# A nanobody against a Leuconostoc single-stranded DNA-binding protein

The target, a single-stranded DNA-binding protein from Leuconostoc: MNQVQLIGRLTRDVDLRYTQSGKAVATFTLAIDRPFRRDGDERVADFIPVVMWGKTAENITALTLKGHRIAIIGSLQSRSYVDKNDTKHYVIEVNGNEFELLENKKTTPQNETELGLTEDNLPY

The starting nanobody: QVQLQESGGGLVQAGGSLRLSCAVSGIDDDDYGNYWYRQAPGKQRELVAIIKVNGGTIYADSAKGRFTISRDNTKNTVYLQMDNLKPEDTAVYYCNASSLYDDYWGQGTQVTVSS

Co-folded model of the target and the binder:
Amino acid sequence: MNQVQLIGRLTRDVDLRYTQSGKAVATFTLAIDRPFRRDGDERVADFIPVVMWGKTAENITALTLKGHRIAIIGSLQSRSYVDKNDTKHYVIEVNGNEFELLENKKTTPQNETELGLTEDNLPY
Amino acid sequence: QVQLQESGGGLVQAGGSLRLSCAVSGIDDDDYGNYWYRQAPGKQRELVAIIKVNGGTIYADSAKGRFTISRDNTKNTVYLQMDNLKPEDTAVYYCNASSLYDDYWGQGTQVTVSS
């Protein structure tokens, strides 16, 4: 059994692209706050890369905006690539099967500015 | 009952323009993404344009710079303005409205571009 359930906020608008065969692929990152903070700790978020395919990829692109809170149901997938030095790398990403928008589609999300977190300021 | 009705297709000379309309009834337009696809004979259906819920647009490379998708929420109508048409644009054009749970398609409208 390989199942992932995530709730988080889009760090930017979904990136939609098409393969040479015409299949849609959407890529995005969810910022997921760690829920337990005591003693005045700084906010910490996990930044989880997600990929979606086909019509669902087109739909999430059309229906969501940067900062929207969304739910993802999918599975973990590993992939590998070889860098320019012939070193093989493994990365883990979420292959999303379904999504749900947890906010009003027309409103600008209030929380994106409060988080202050983006892909560009990850701690690594 | 959901209905999507395309109109505005026809025969046009190369370099000409057409405006396609898709009248949408039976759904809340705020909950759906809106799309135009096309299919030429013997080819697979391909995306032409998307209009997002915030009004942002995405175009296939073949349409970029020549086609404009728009939406009039007061009329529940989605448009595709097609300018500088080429014979390669000859196809049946389909409008689509999709949500998390629903996927609605029109019957299509023929666009024929003569050389």

The site centred on a helical stretch of the target bearing K55, E58, N59, A62 and L63. Around it lay strand residues L16, Y18, F99 and L101, and loop residues D13, L65 and K105. Numbering is sequential along each chain and follows no antibody scheme. All structures and binding outcomes here came from prediction, not measurement.

Each round was compared with the reference, the best design up to that point.

## Round 1: position 50

The I to W substitution at position 50, in CDR2, was scored, and the predicted verdict was strongly detrimental. I50 had only grazed the target's L16, Y18, E58 and A62, and the variant gave no reliable complex. The space may have been too tight for an indole.

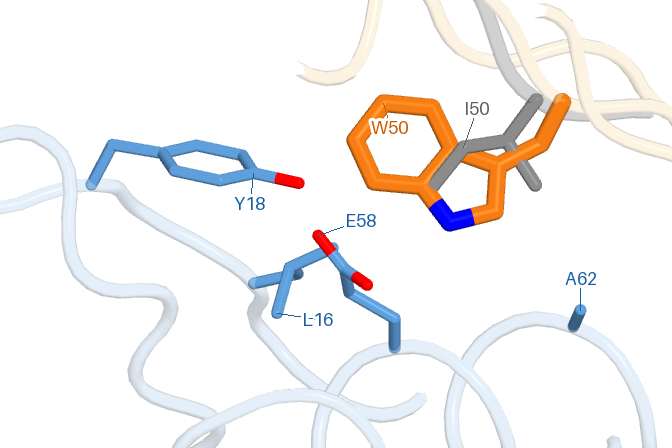
I to W at position 50 near target L16, Y18, E58 and A62, with the old side chain gray, the new one orange and target residues blue. Only one of the repeated predictions is pictured each time, with dashes for its possible hydrogen bonds; the text follows the consensus of the predictions, so the two can differ.

## Round 2: position 50

In this binder, I to F at position 50 reduced predicted binding. The loss was milder than with W, but again no convincing pose emerged. Even the smaller ring apparently fitted poorly.

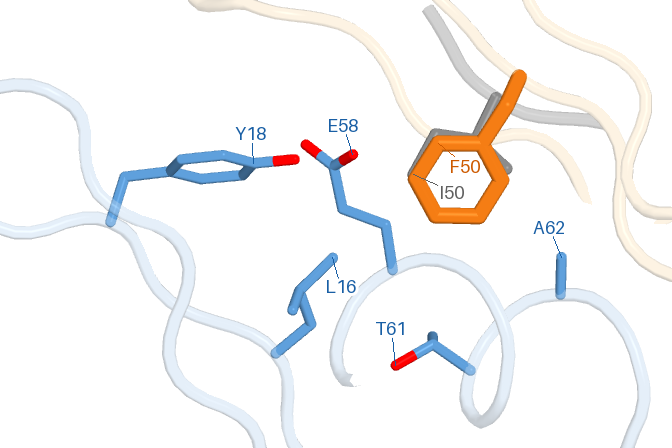
I to F at position 50, with target L16, Y18, E58, T61 and A62.

## Round 3: position 100

The binder was changed by L to Y at position 100, in CDR3, with no net effect on predicted binding. Both side chains lay against the target's F99 and E100, so the reference kept its leucine.

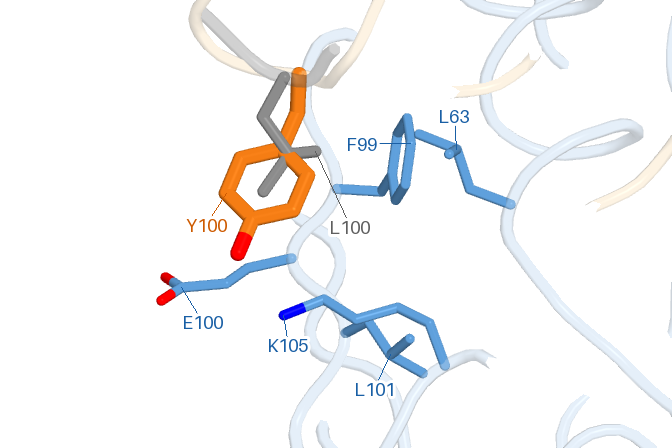
L to Y at position 100, with target L63, F99, E100, L101 and K105.

## Round 4: position 52

Within CDR2, K to S at position 52 greatly decreased predicted affinity. K52 had formed a salt bridge to the target's D13 and rested on its A62. The variant could not be placed confidently, plausibly because serine lacks both the reach and the charge.

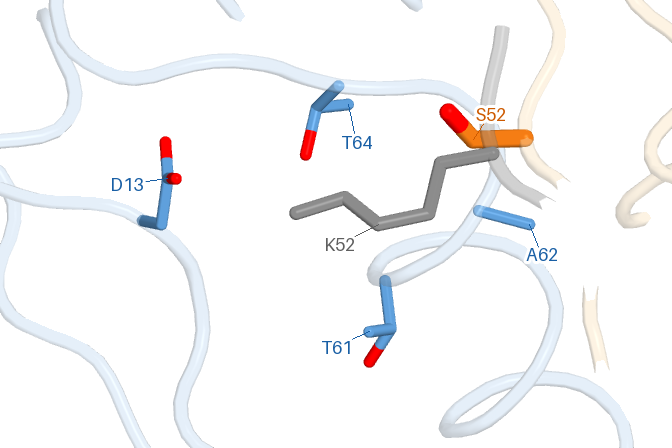
K to S at position 52, laid onto the earlier pose, with target D13, T61, A62 and T64.

## Round 5: positions 50 and 96

The thing to know about I to V at position 50 with N to Y at position 96 was that the pair severely weakened the modelled interaction. N96, in CDR3, had hydrogen-bonded to the target's K55. No dependable pose remained, and neither substitution could be blamed individually.

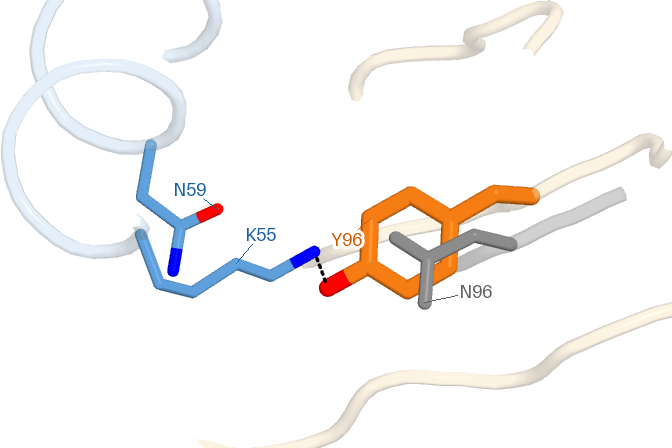
N to Y at position 96, with target K55 and N59.

## Round 6: position 53

Once the binder acquired V to P at position 53, the complex was expected to be less stable. V53, in CDR2, had touched the target's L63 and made a backbone-to-backbone hydrogen bond with its A62. Proline has no amide hydrogen and restricts the backbone, either of which might explain why the pose became uncertain.

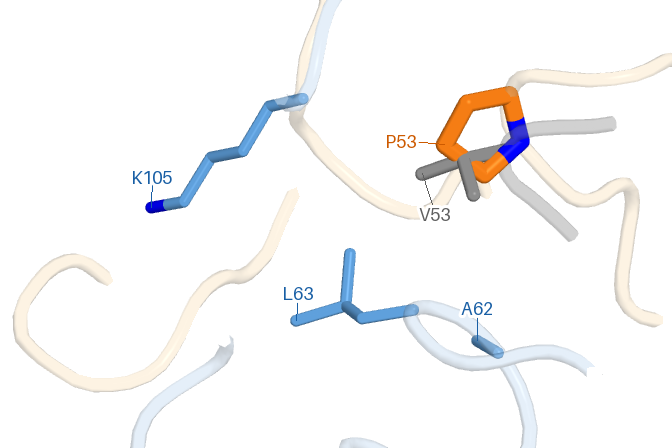
V to P at position 53, with target A62, L63 and K105.

## Round 7: positions 31 and 32

D to Q at position 31 and Y to H at position 32 were scored together, and the predicted verdict was inconsequential. In CDR1, Q31 leaned on the target's K105, which D31 had only brushed. H32 remained as marginal to the target's L63 as Y32 had been. Neither substitution was kept.

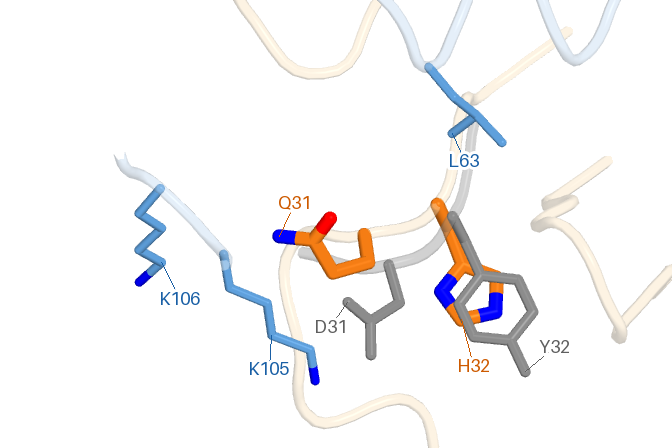
D to Q at position 31 and Y to H at position 32, with target L63, K105 and K106.

## Round 8: positions 35 and 52

In this binder, Y to N at position 35 with K to Y at position 52 sharply reduced predicted binding. Y35, in CDR1, had covered the target's E58 and A62, hydrogen-bonding to the E58 backbone and to N59. Removing that ring along with the lysine left no credible complex, though their shares of the loss were unresolved.

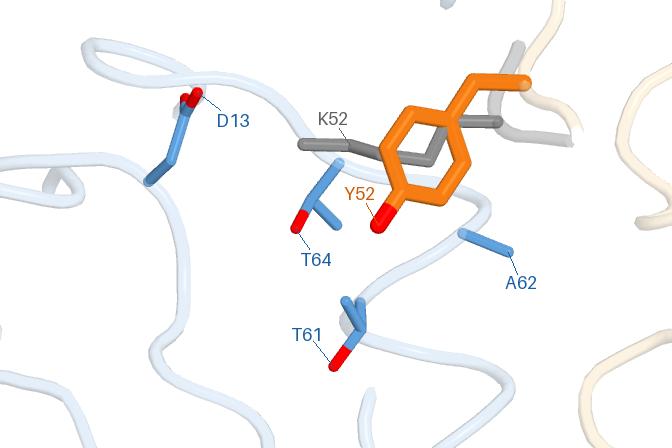
K to Y at position 52, laid onto the earlier pose, with target D13, T61, A62 and T64.

## Round 9: position 33

The binder was changed by G to A at position 33, and the model predicted enhanced binding. Glycine had scarcely reached the target's A62 and L63, whereas the new methyl sat against A62, probably filling a small gap beside CDR1.

Binder Y37 gained packing on target K55, as did binder Y101 on target E100. The gain came despite losing the hydrogen bonds from binder Y35 to the target's E58 backbone and from Y37 to K55, and the salt bridge from binder K52 to target D13. This design became the reference.

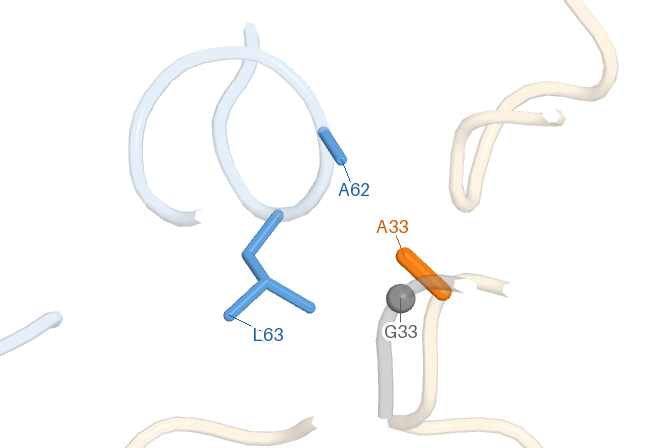
G to A at position 33, with target A62 and L63.

## Round 10: position 31

Within the binder, D to E at position 31 did not appreciably alter predicted affinity. Either acid packed against the target's K105 and held it through a backbone hydrogen bond. Binder D30 lost its salt bridge to target K106 at no evident cost, and the reference stood.

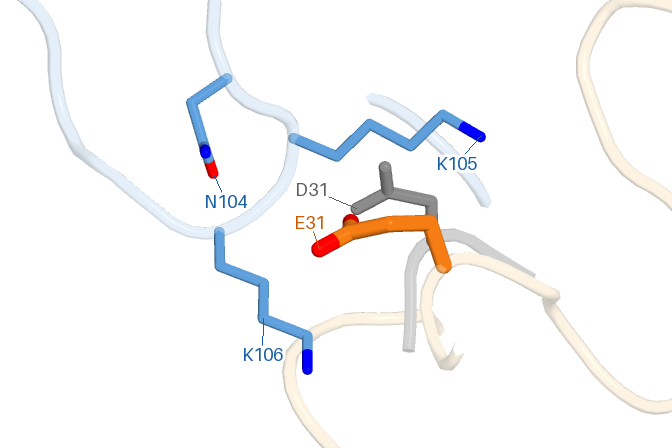
D to E at position 31, with target N104, K105 and K106.

## Round 11: position 52

The thing to know about K to N at position 52 was that it greatly weakened the predicted interaction, leaving no trustworthy pose. In this reference K52 lay on the target's A62 without bridging to D13, so its long aliphatic stem may have mattered as well as its charge.

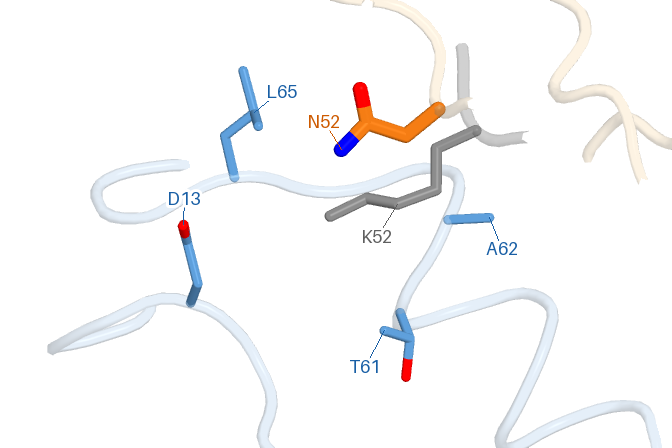
K to N at position 52, with target D13, T61, A62 and L65.

## Round 12: position 50

With I to R at position 50, the complex was expected to be far less stable. Although the target's E58 offered an opposite charge nearby, no confident arrangement was found. Like W and F, arginine was probably too large for this spot.

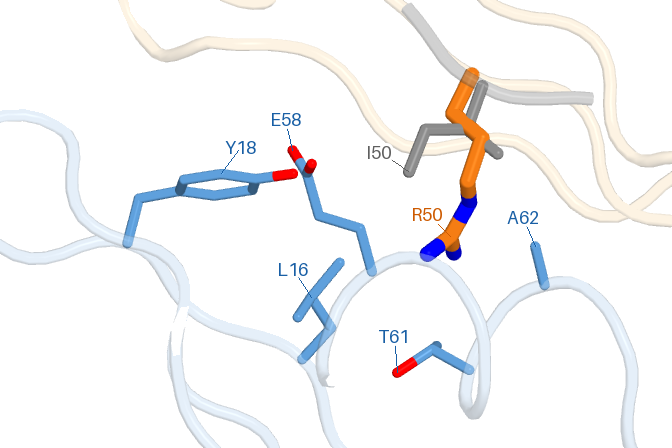
I to R at position 50, with target L16, Y18, E58, T61 and A62.

## Round 13: position 96

Scoring N to T at position 96 returned a predicted verdict of inconsequential. N96 only skimmed the target's K55 in this reference, and T96 made no lasting contact, so little was at stake. Asparagine stayed.

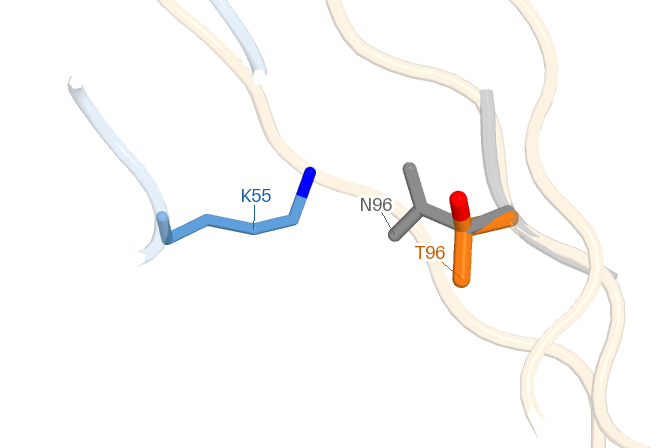
N to T at position 96, with target K55.

## Round 14: positions 35 and 99

In this binder, Y to F at position 35 with S to D at position 99 boosted predicted binding. F35 gave up the hydrogen bond to the target's N59 but lay across both its E58 and A62, where Y35 had packed on E58 alone. D99, in CDR3, stayed peripheral to target L63 and K105, and binder Y101 came away from target E100.

Better ring packing was a plausible cause, but neither substitution was tested alone. Both entered the reference.

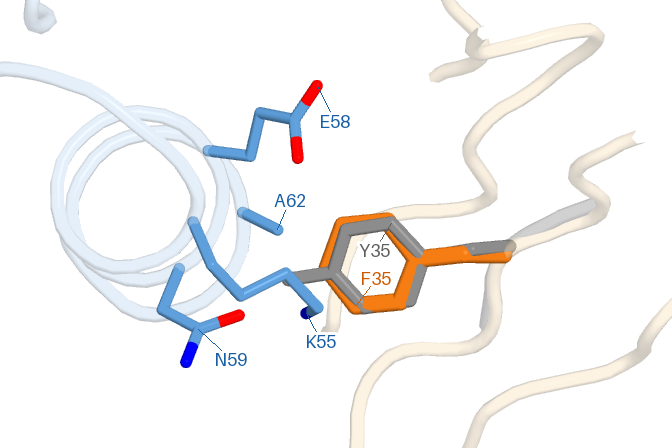
Y to F at position 35, with target K55, E58, N59 and A62.

## Round 15: position 54

The binder was changed by N to M at position 54, in CDR2, and no net effect was predicted. Methionine preserved the contact with the target's L65 and extended to its K106, but the extra reach brought no clear benefit and was not retained.

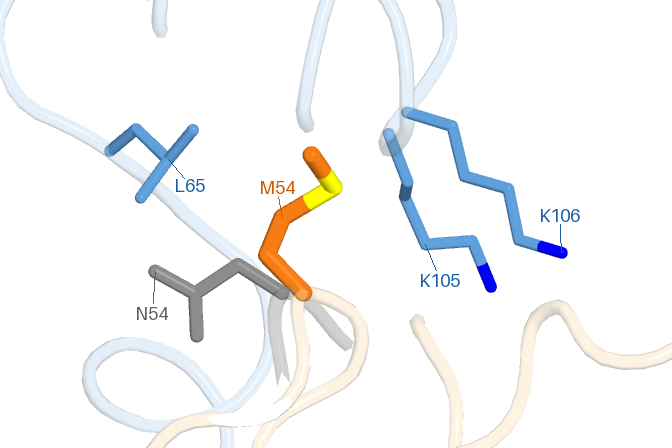
N to M at position 54, with target L65, K105 and K106.

## Round 16: position 96

Within the binder, N to R at position 96 decreased computed affinity. N96 had hydrogen-bonded to the target's K55 in this reference. R96 bonded to target N59 instead and pressed its positive charge close to K55, which lost its contacts with binder Y37 and S98. Repulsion and crowding probably outweighed new packing between binder I50 and target A62.

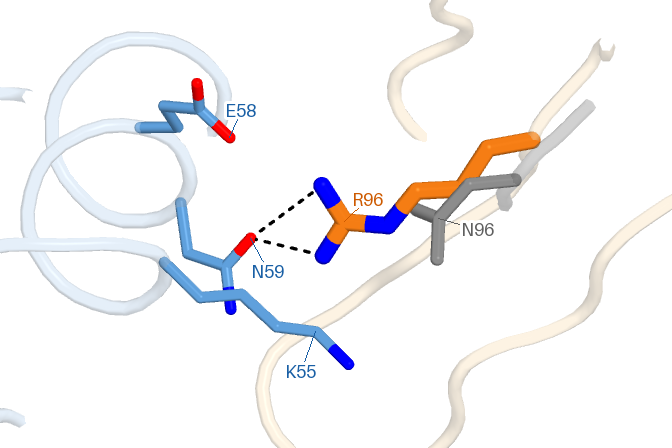
N to R at position 96, with target K55, E58 and N59.

## Round 17: position 99

The thing to know about D to F at position 99 was that it left the predicted interaction essentially alone. D99 had been at the fringe of the target's L63 and K105, and F99 found no consistent partner. Binder Y101 regained target E100 while binder L100 left target L101. The aspartate stayed, though its charge seemed dispensable.

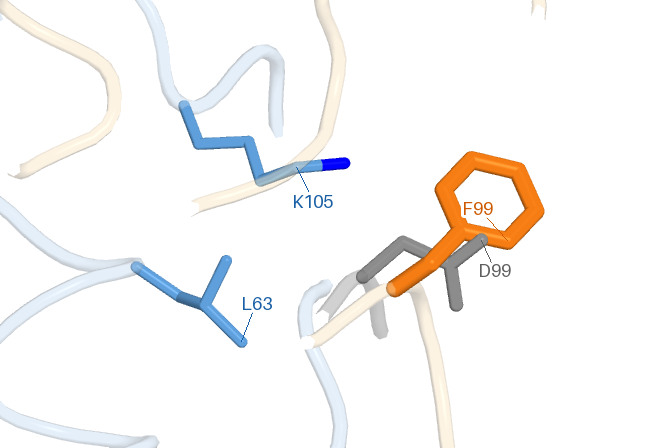
D to F at position 99, with target L63 and K105.

## Round 18: position 31

Once the binder acquired D to Y at position 31, the complex was expected to be more stable. D31 had engaged the target's K105 and formed a salt bridge with its K106. Y31 packed against target L63, L101 and K105 and hydrogen-bonded to the L63 backbone. The ring probably reached nonpolar surface that D, E and Q could not exploit.

Binder D30 lost its salt bridge to target K106, but binder D29 gained one to target K105. Binder L100 settled on target L63, and binder Y37 recovered its hydrogen bond to target K55. This became the reference.

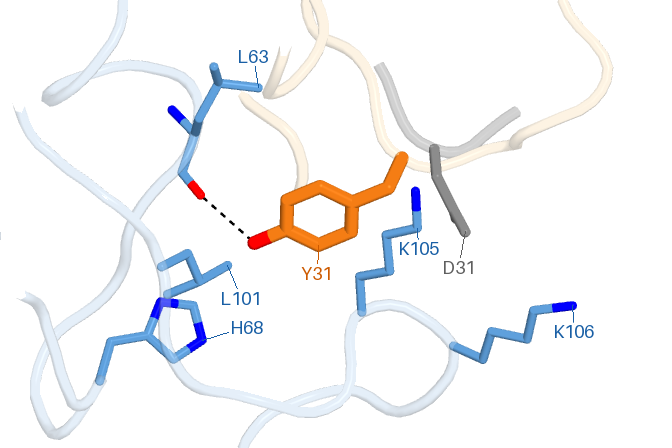
D to Y at position 31, with target L63, H68, L101, K105 and K106.

## Round 19: position 58

The I to F substitution at position 58, in CDR2, was scored as inconsequential for predicted binding. Isoleucine had glanced off the target's L16 and T61, whereas phenylalanine packed on its L16 and Y18. The salt bridge from binder K52 to target D13, present again in the reference, disappeared, perhaps offsetting that packing. The substitution was not kept.

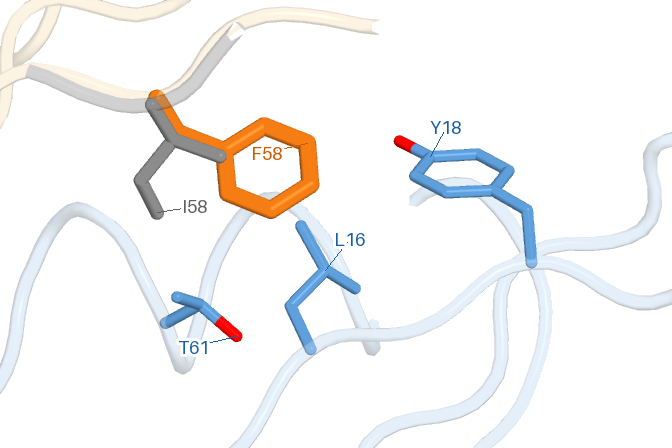
I to F at position 58, with target L16, Y18 and T61.

## The best design

The round 18 design was the best overall, carrying Y31, A33, F35 and D99. It had a confidently modelled interface and was predicted to bind far better than the starting nanobody.

Its sequence: QVQLQESGGGLVQAGGSLRLSCAVSGIDDDYYANFWYRQAPGKQRELVAIIKVNGGTIYADSAKGRFTISRDNTKNTVYLQMDNLKPEDTAVYYCNASDLYDDYWGQGTQVTVSS

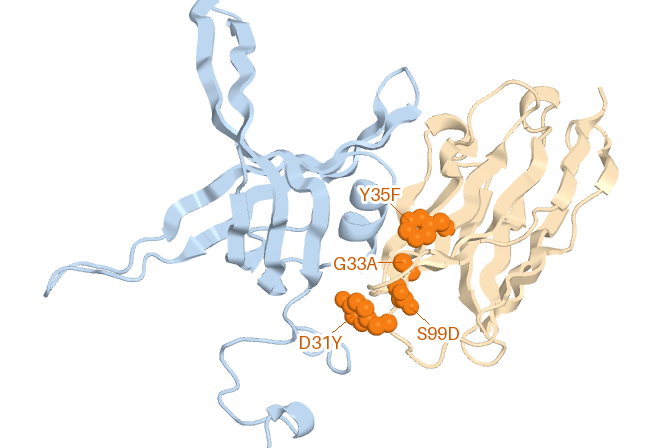
The final complex, with the target pale blue, the binder pale orange and side chains that differ from the start as orange spheres.

## What the target wants

The predictions favored close, largely nonpolar packing around the target's A62 and L63. On the binder, that meant a methyl at 33, a ring at 35, and a tyrosine at 31 reaching target L101 and K105. They also favored lysine at 52, between target A62 and D13, and valine at 53 with its backbone bond to A62.

In the final model, the target's K55, E58 and N59 were met by hydrogen-bonding side chains at binder positions 37, 96, 98 and 103. Binder D29 paired with target K105, and binder L47 rested on target Y18.

The predictions disfavored residues larger than isoleucine at binder position 50, short polar replacements at 52, proline at 53, and arginine at 96 beside the target's K55. Larger side chains at binder positions 54, 58, 99 and 100 were tolerated but brought no predicted gain.